Shaping a nanobody against a bacterial thioredoxin-like protein

How does a binder grip a surface where charged side chains sit beside oily ones and exposed backbone? It must cover the nonpolar parts while giving buried polar groups new partners in place of water. That is the problem posed by this site on a bacterial thioredoxin-like fold domain-containing protein.

Target sequence: MRALVLYHPNSEHSGQVEDYARDFKRFKGKDLELVSLETREGAHLAELYDVVRYPAVLVIGPDGVMQKIWEAPLMPLMDEVNSYVYDYNRDLARAQLLTISPLNS

Starting nanobody: QLQLVESGGGLVQAGGSMRLSCAASGFTDIYSMGWHRQAPGKQRELVAKIRDDVTDYDDSVKGRFTISRDNTKNTVYLQMNSLKVEDTAVYYCAATVRSGSSQDFYWGQGTQVTVSS

Every complex described here is a model, and every binding outcome is predicted from those models rather than measured. Numbering runs sequentially along each chain, without an antibody scheme. Replacements are always in the binder, and each mutant is made from and compared with the best design so far.

Problem: Binder S102, in the CDR3 loop, rests against target W70. What does S102G do?

Solution: Computed binding goes down, and the mutant cannot be placed reliably. Glycine probably gives up the contact and loosens the loop.

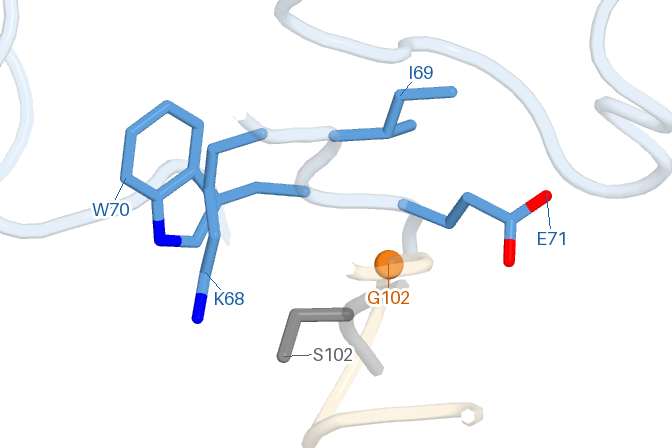
S102G, overlaid on the earlier pose near target K68 and W70, with the old side chain gray, the replacement orange and target residues blue. The close-ups each come from a single predicted structure, whose polar contacts are dashed; the text goes by what most predictions agree on, which may be fewer bonds.

Problem: In CDR3, R98 forms a salt bridge with target E71 but lies near positive target R53, while S101 bonds to E71 backbone to backbone. What follows from R98Y with S101R?

Solution: The modelled interaction holds level, and neither replacement is kept. Binder Y98 hydrogen-bonds to target E71. Binder R101 retains the backbone bond and reaches target A72 and P73, but now it neighbours R53. Gains and losses may cancel.

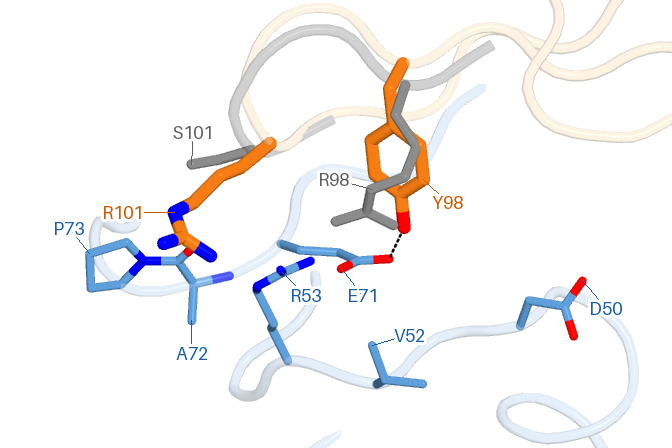
R98Y and S101R beside target R53, E71, A72 and P73.

Problem: CDR3 residue F105 nestles against target Y49, M66 and I69. How does F105Y fare?

Solution: The modelled interaction gets weaker, with no dependable pose. The added hydroxyl is probably costly to bury in this largely nonpolar patch.

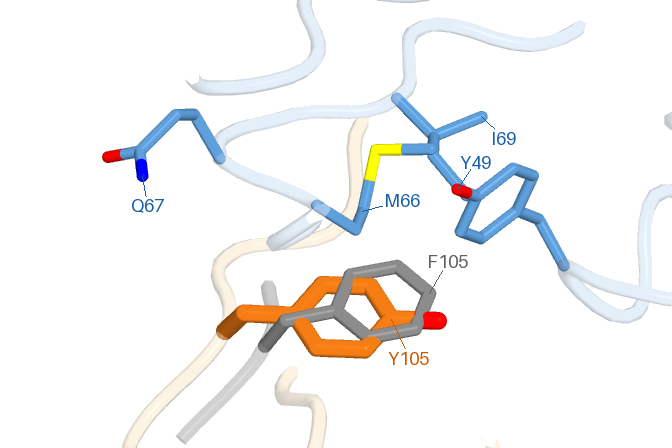
F105Y among target Y49, M66 and I69.

Problem: S32, in CDR1, only grazes target D50. What is the effect of S32H?

Solution: Computed binding is essentially unchanged, so serine stays. Histidine makes the same marginal contact and apparently adds nothing.

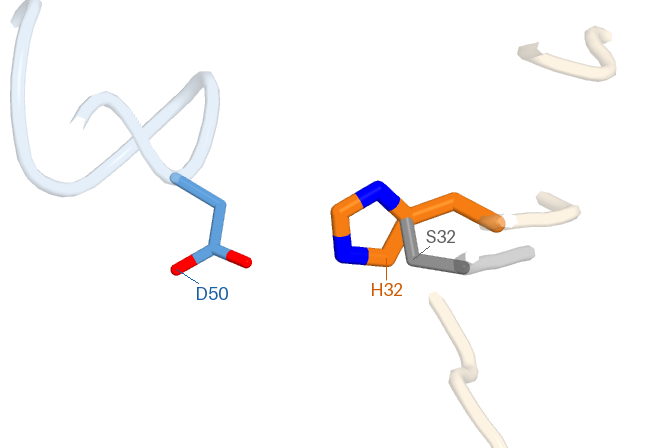
S32H next to target D50.

Problem: K49, in CDR2, pairs with target D50 and bonds to the backbone of target E47, while binder S102 touches target W70. What happens with K49H and S102E?

Solution: This mutant lowers computed binding and has no clear pose. Losing the lysine's charge is a plausible cause, but either replacement could be responsible.

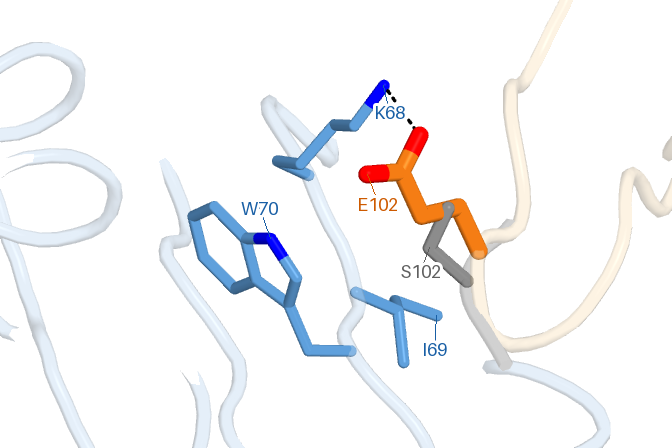
S102E near target K68, I69 and W70.

Problem: Binder S32 still sits at the fringe of target D50. What about S32V?

Solution: The modelled interaction gets much stronger, making this the best design so far. Binder V32 presses against D50, and new hydrogen bonds join binder Y31 to the D50 backbone and framework Q38 to target D63. Compact, branched valine may fill a gap that serine and histidine fit poorly, settling the wider interface.

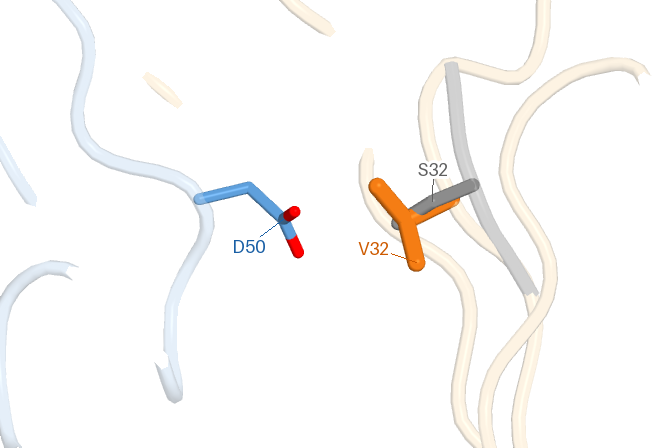
S32V beside target D50, with the old binder overlaid on the new pose.

Problem: Binder K49 now bonds to the backbones of target E47 and L48, besides touching and pairing with D50. What does K49H do alone?

Solution: Computed binding goes down sharply, and no reliable pose emerges. Histidine, shorter and mostly neutral, probably cannot serve both the acid and the carbonyls at the target helix's end.

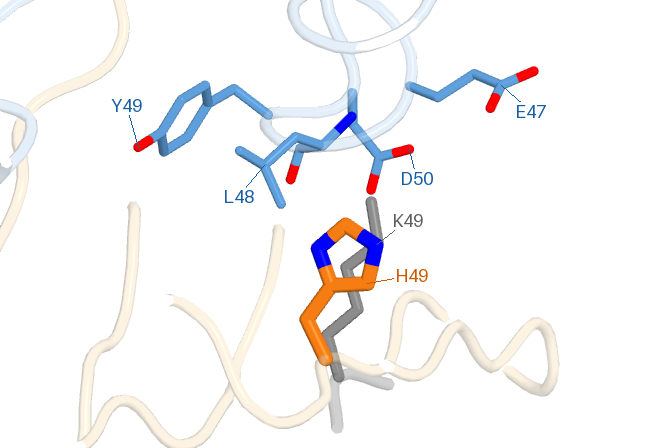
K49H facing target E47, L48 and D50.

Problem: R51, in CDR2, forms a salt bridge with target D50, as binder R98 does with target E71. How do R51N and R98Y behave together?

Solution: They leave the modelled interaction far weaker and the pose uncertain. Because R98Y is tolerated alongside S101R, suspicion falls on losing R51, though this mutant does not isolate it.

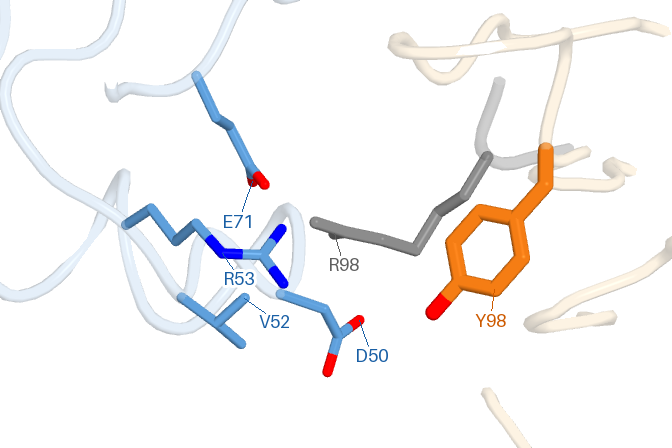
R98Y, overlaid on the earlier pose, near target D50, R53 and E71.

Problem: Binder V32 and K49 both lie against target D50. What comes of V32R with K49N?

Solution: Computed binding goes down. Binder R32 bonds to the backbone of target Y49, but binder N49 only brushes target L48. Binder Y31 shifts its bond to the D50 side chain, and binder Q38 loses its bond to target D63. The new arginine apparently cannot make up for the lost packing and salt bridge.

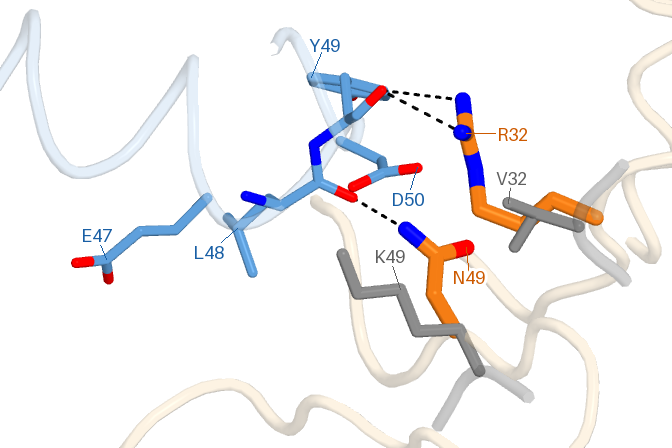
V32R and K49N along target E47, L48, Y49 and D50.

Problem: Binder Y31 holds target D50, binder R98 pairs with target E71, and binder F105 covers the nonpolar patch. What do Y31W, R98K and F105Q do?

Solution: The modelled interaction gets much weaker, without a trustworthy pose. Polar glutamine likely suits the patch poorly, but the three effects cannot be separated.

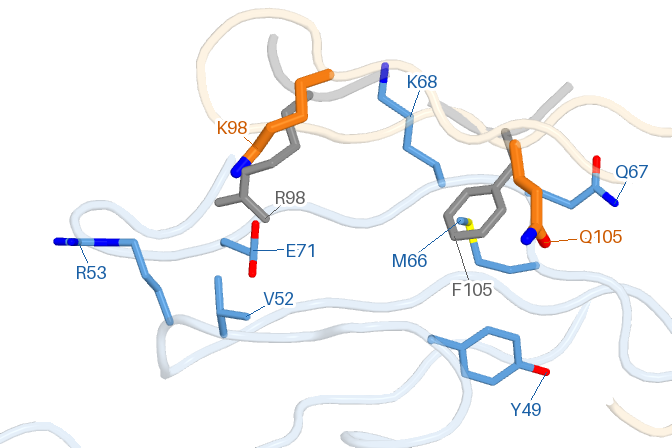
F105Q and R98K with target Y49, R53, M66 and E71.

Problem: In CDR3, G100 has no steady partner, and S101 bonds to the backbone of target E71. What results from G100D with S101N?

Solution: Computed binding goes up, and both replacements carry forward. Binder D100 skims target A72, binder N101 keeps the backbone bond, and binder F105 gains contact with target Q67. These small changes do not clearly explain the gain.

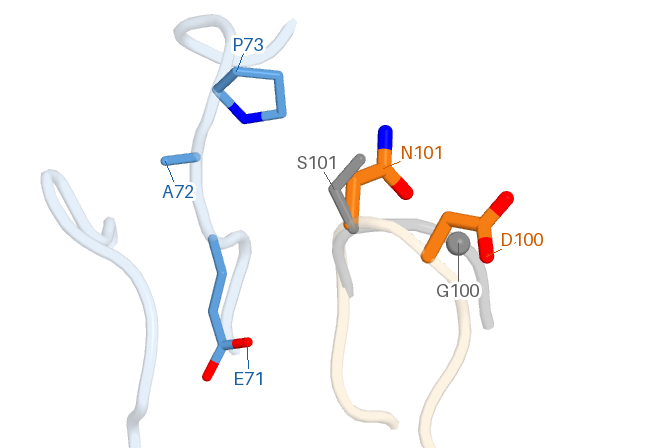
G100D and S101N near target E71, A72 and P73.

Problem: Binder R98 pairs with target E71, and binder S102 leans on target W70. How does R98K with S102I turn out?

Solution: Computed binding drops steeply, leaving the pose unresolved. Lysine may reach E71 less well, or isoleucine may be too bulky; neither is tested alone.

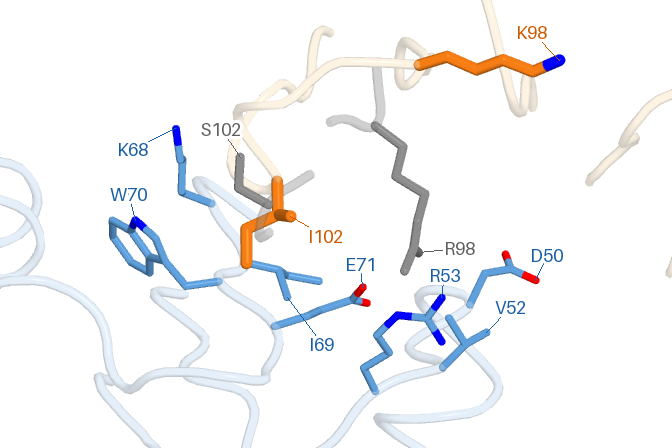
R98K and S102I, overlaid on the earlier pose, near target K68, W70 and E71.

Problem: Q103, in CDR3, lies against target I69 and hydrogen-bonds to target E71 and the backbones of Y49, D50 and I69. What does Q103R change?

Solution: The modelled interaction gets weaker. Arginine keeps the backbone bonds and forms a salt bridge with E71, and binder S102 gains a bond to target K68. However, binder Y31 and V32 lose their hold on target D50, suggesting that the longer side chain displaces CDR1.

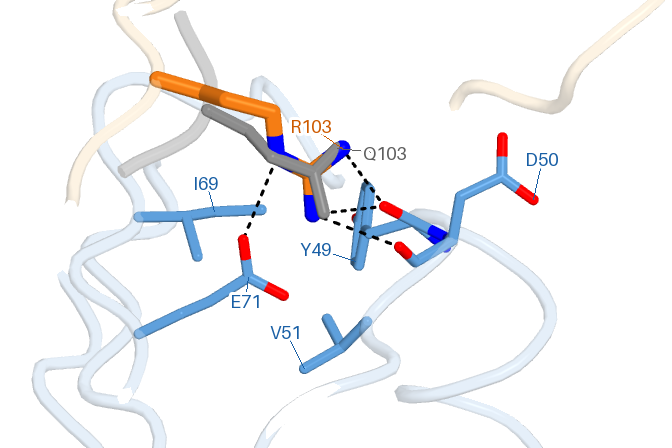
Q103R among target Y49, D50, I69 and E71.

Problem: Binder D100 skims target A72, binder S102 touches target W70, and binder Q103 makes its web of hydrogen bonds. What follows from D100G, S102T and Q103L?

Solution: The modelled interaction gets stronger, and this becomes the best design so far. The restored glycine's backbone bonds to target R53, and threonine contacts target K68 and W70. Leucine keeps the backbone bond to target I69 and lies against I69 and E71. Better local fit may outweigh the lost glutamine bonds and some lost packing by binder D104 and F105, but no single replacement can take the credit.

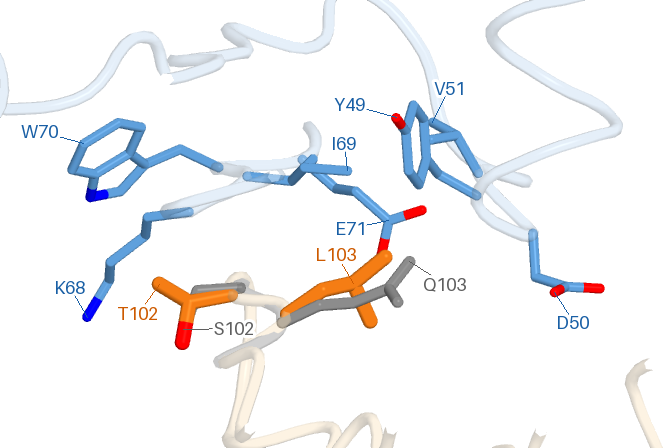
S102T and Q103L against target K68, I69, W70 and E71.

Problem: Binder L103 lies across target I69 and E71. Does L103I matter?

Solution: Computed binding stays about level, so leucine remains. Isoleucine makes the same contacts, and binder R98 adds a bond to the backbone of target D50. Either branching pattern seems to fit.

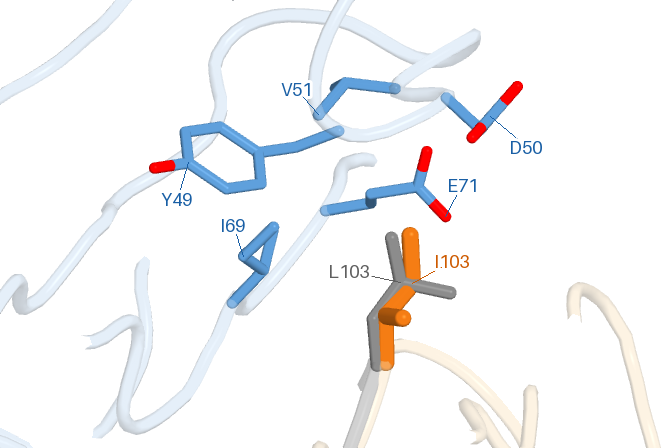
L103I beside target D50, I69 and E71.

Problem: Binder Y31 rests on target D50 and bonds to its backbone. What happens with Y31R?

Solution: Computed binding goes far down. Arginine merely grazes target V52, although framework Q43 gains a bond to the backbone of target G64. The tyrosine's fit evidently matters more here than another positive charge.

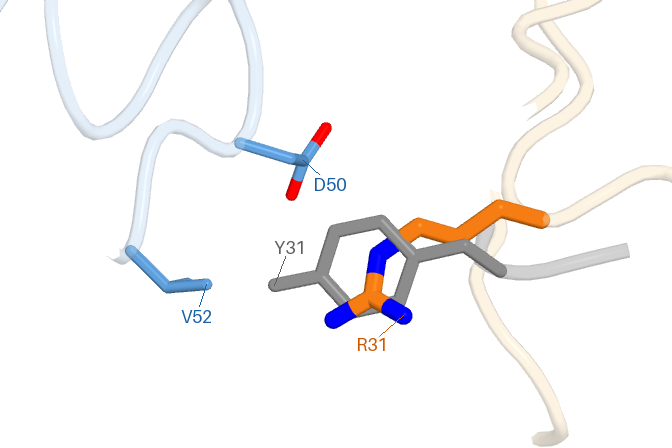
Y31R near target D50 and V52.

The best design overall carries S32V, S101N, S102T and Q103L. Its interface is confidently modelled, and its predicted binding is far stronger than the start's.

Final nanobody: QLQLVESGGGLVQAGGSMRLSCAASGFTDIYVMGWHRQAPGKQRELVAKIRDDVTDYDDSVKGRFTISRDNTKNTVYLQMNSLKVEDTAVYYCAATVRSGNTLDFYWGQGTQVTVSS

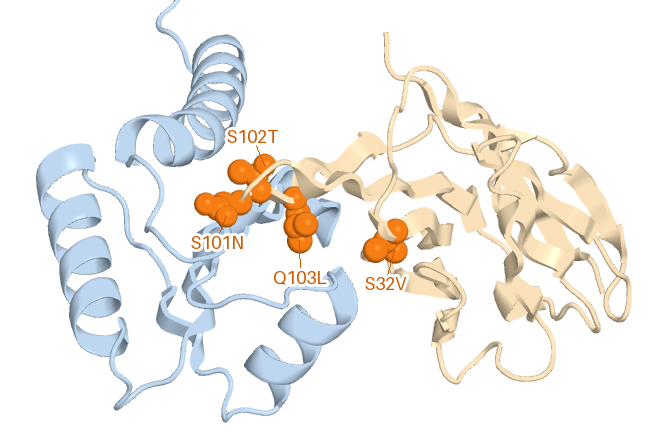
The final complex, with the target pale blue, the binder pale orange and side chains that differ from the start as orange spheres.

What does this target want from a binder? The predictions favor surrounding target D50 with tyrosine at binder position 31, compact nonpolar valine at 32, and long positive side chains at 49 and probably 51. Along the target strand, they favor CDR3 backbone bonds from 101 and 103, a small hydroxyl-bearing residue at 102, leucine or isoleucine at 103, and phenylalanine at 105. Binder R98 and D104 supply salt bridges to target E71 and K68. The predictions argue against glycine at 102, added polarity at 105, shorter neutral residues at 49, and arginine at 31 or 103, even with target acids nearby.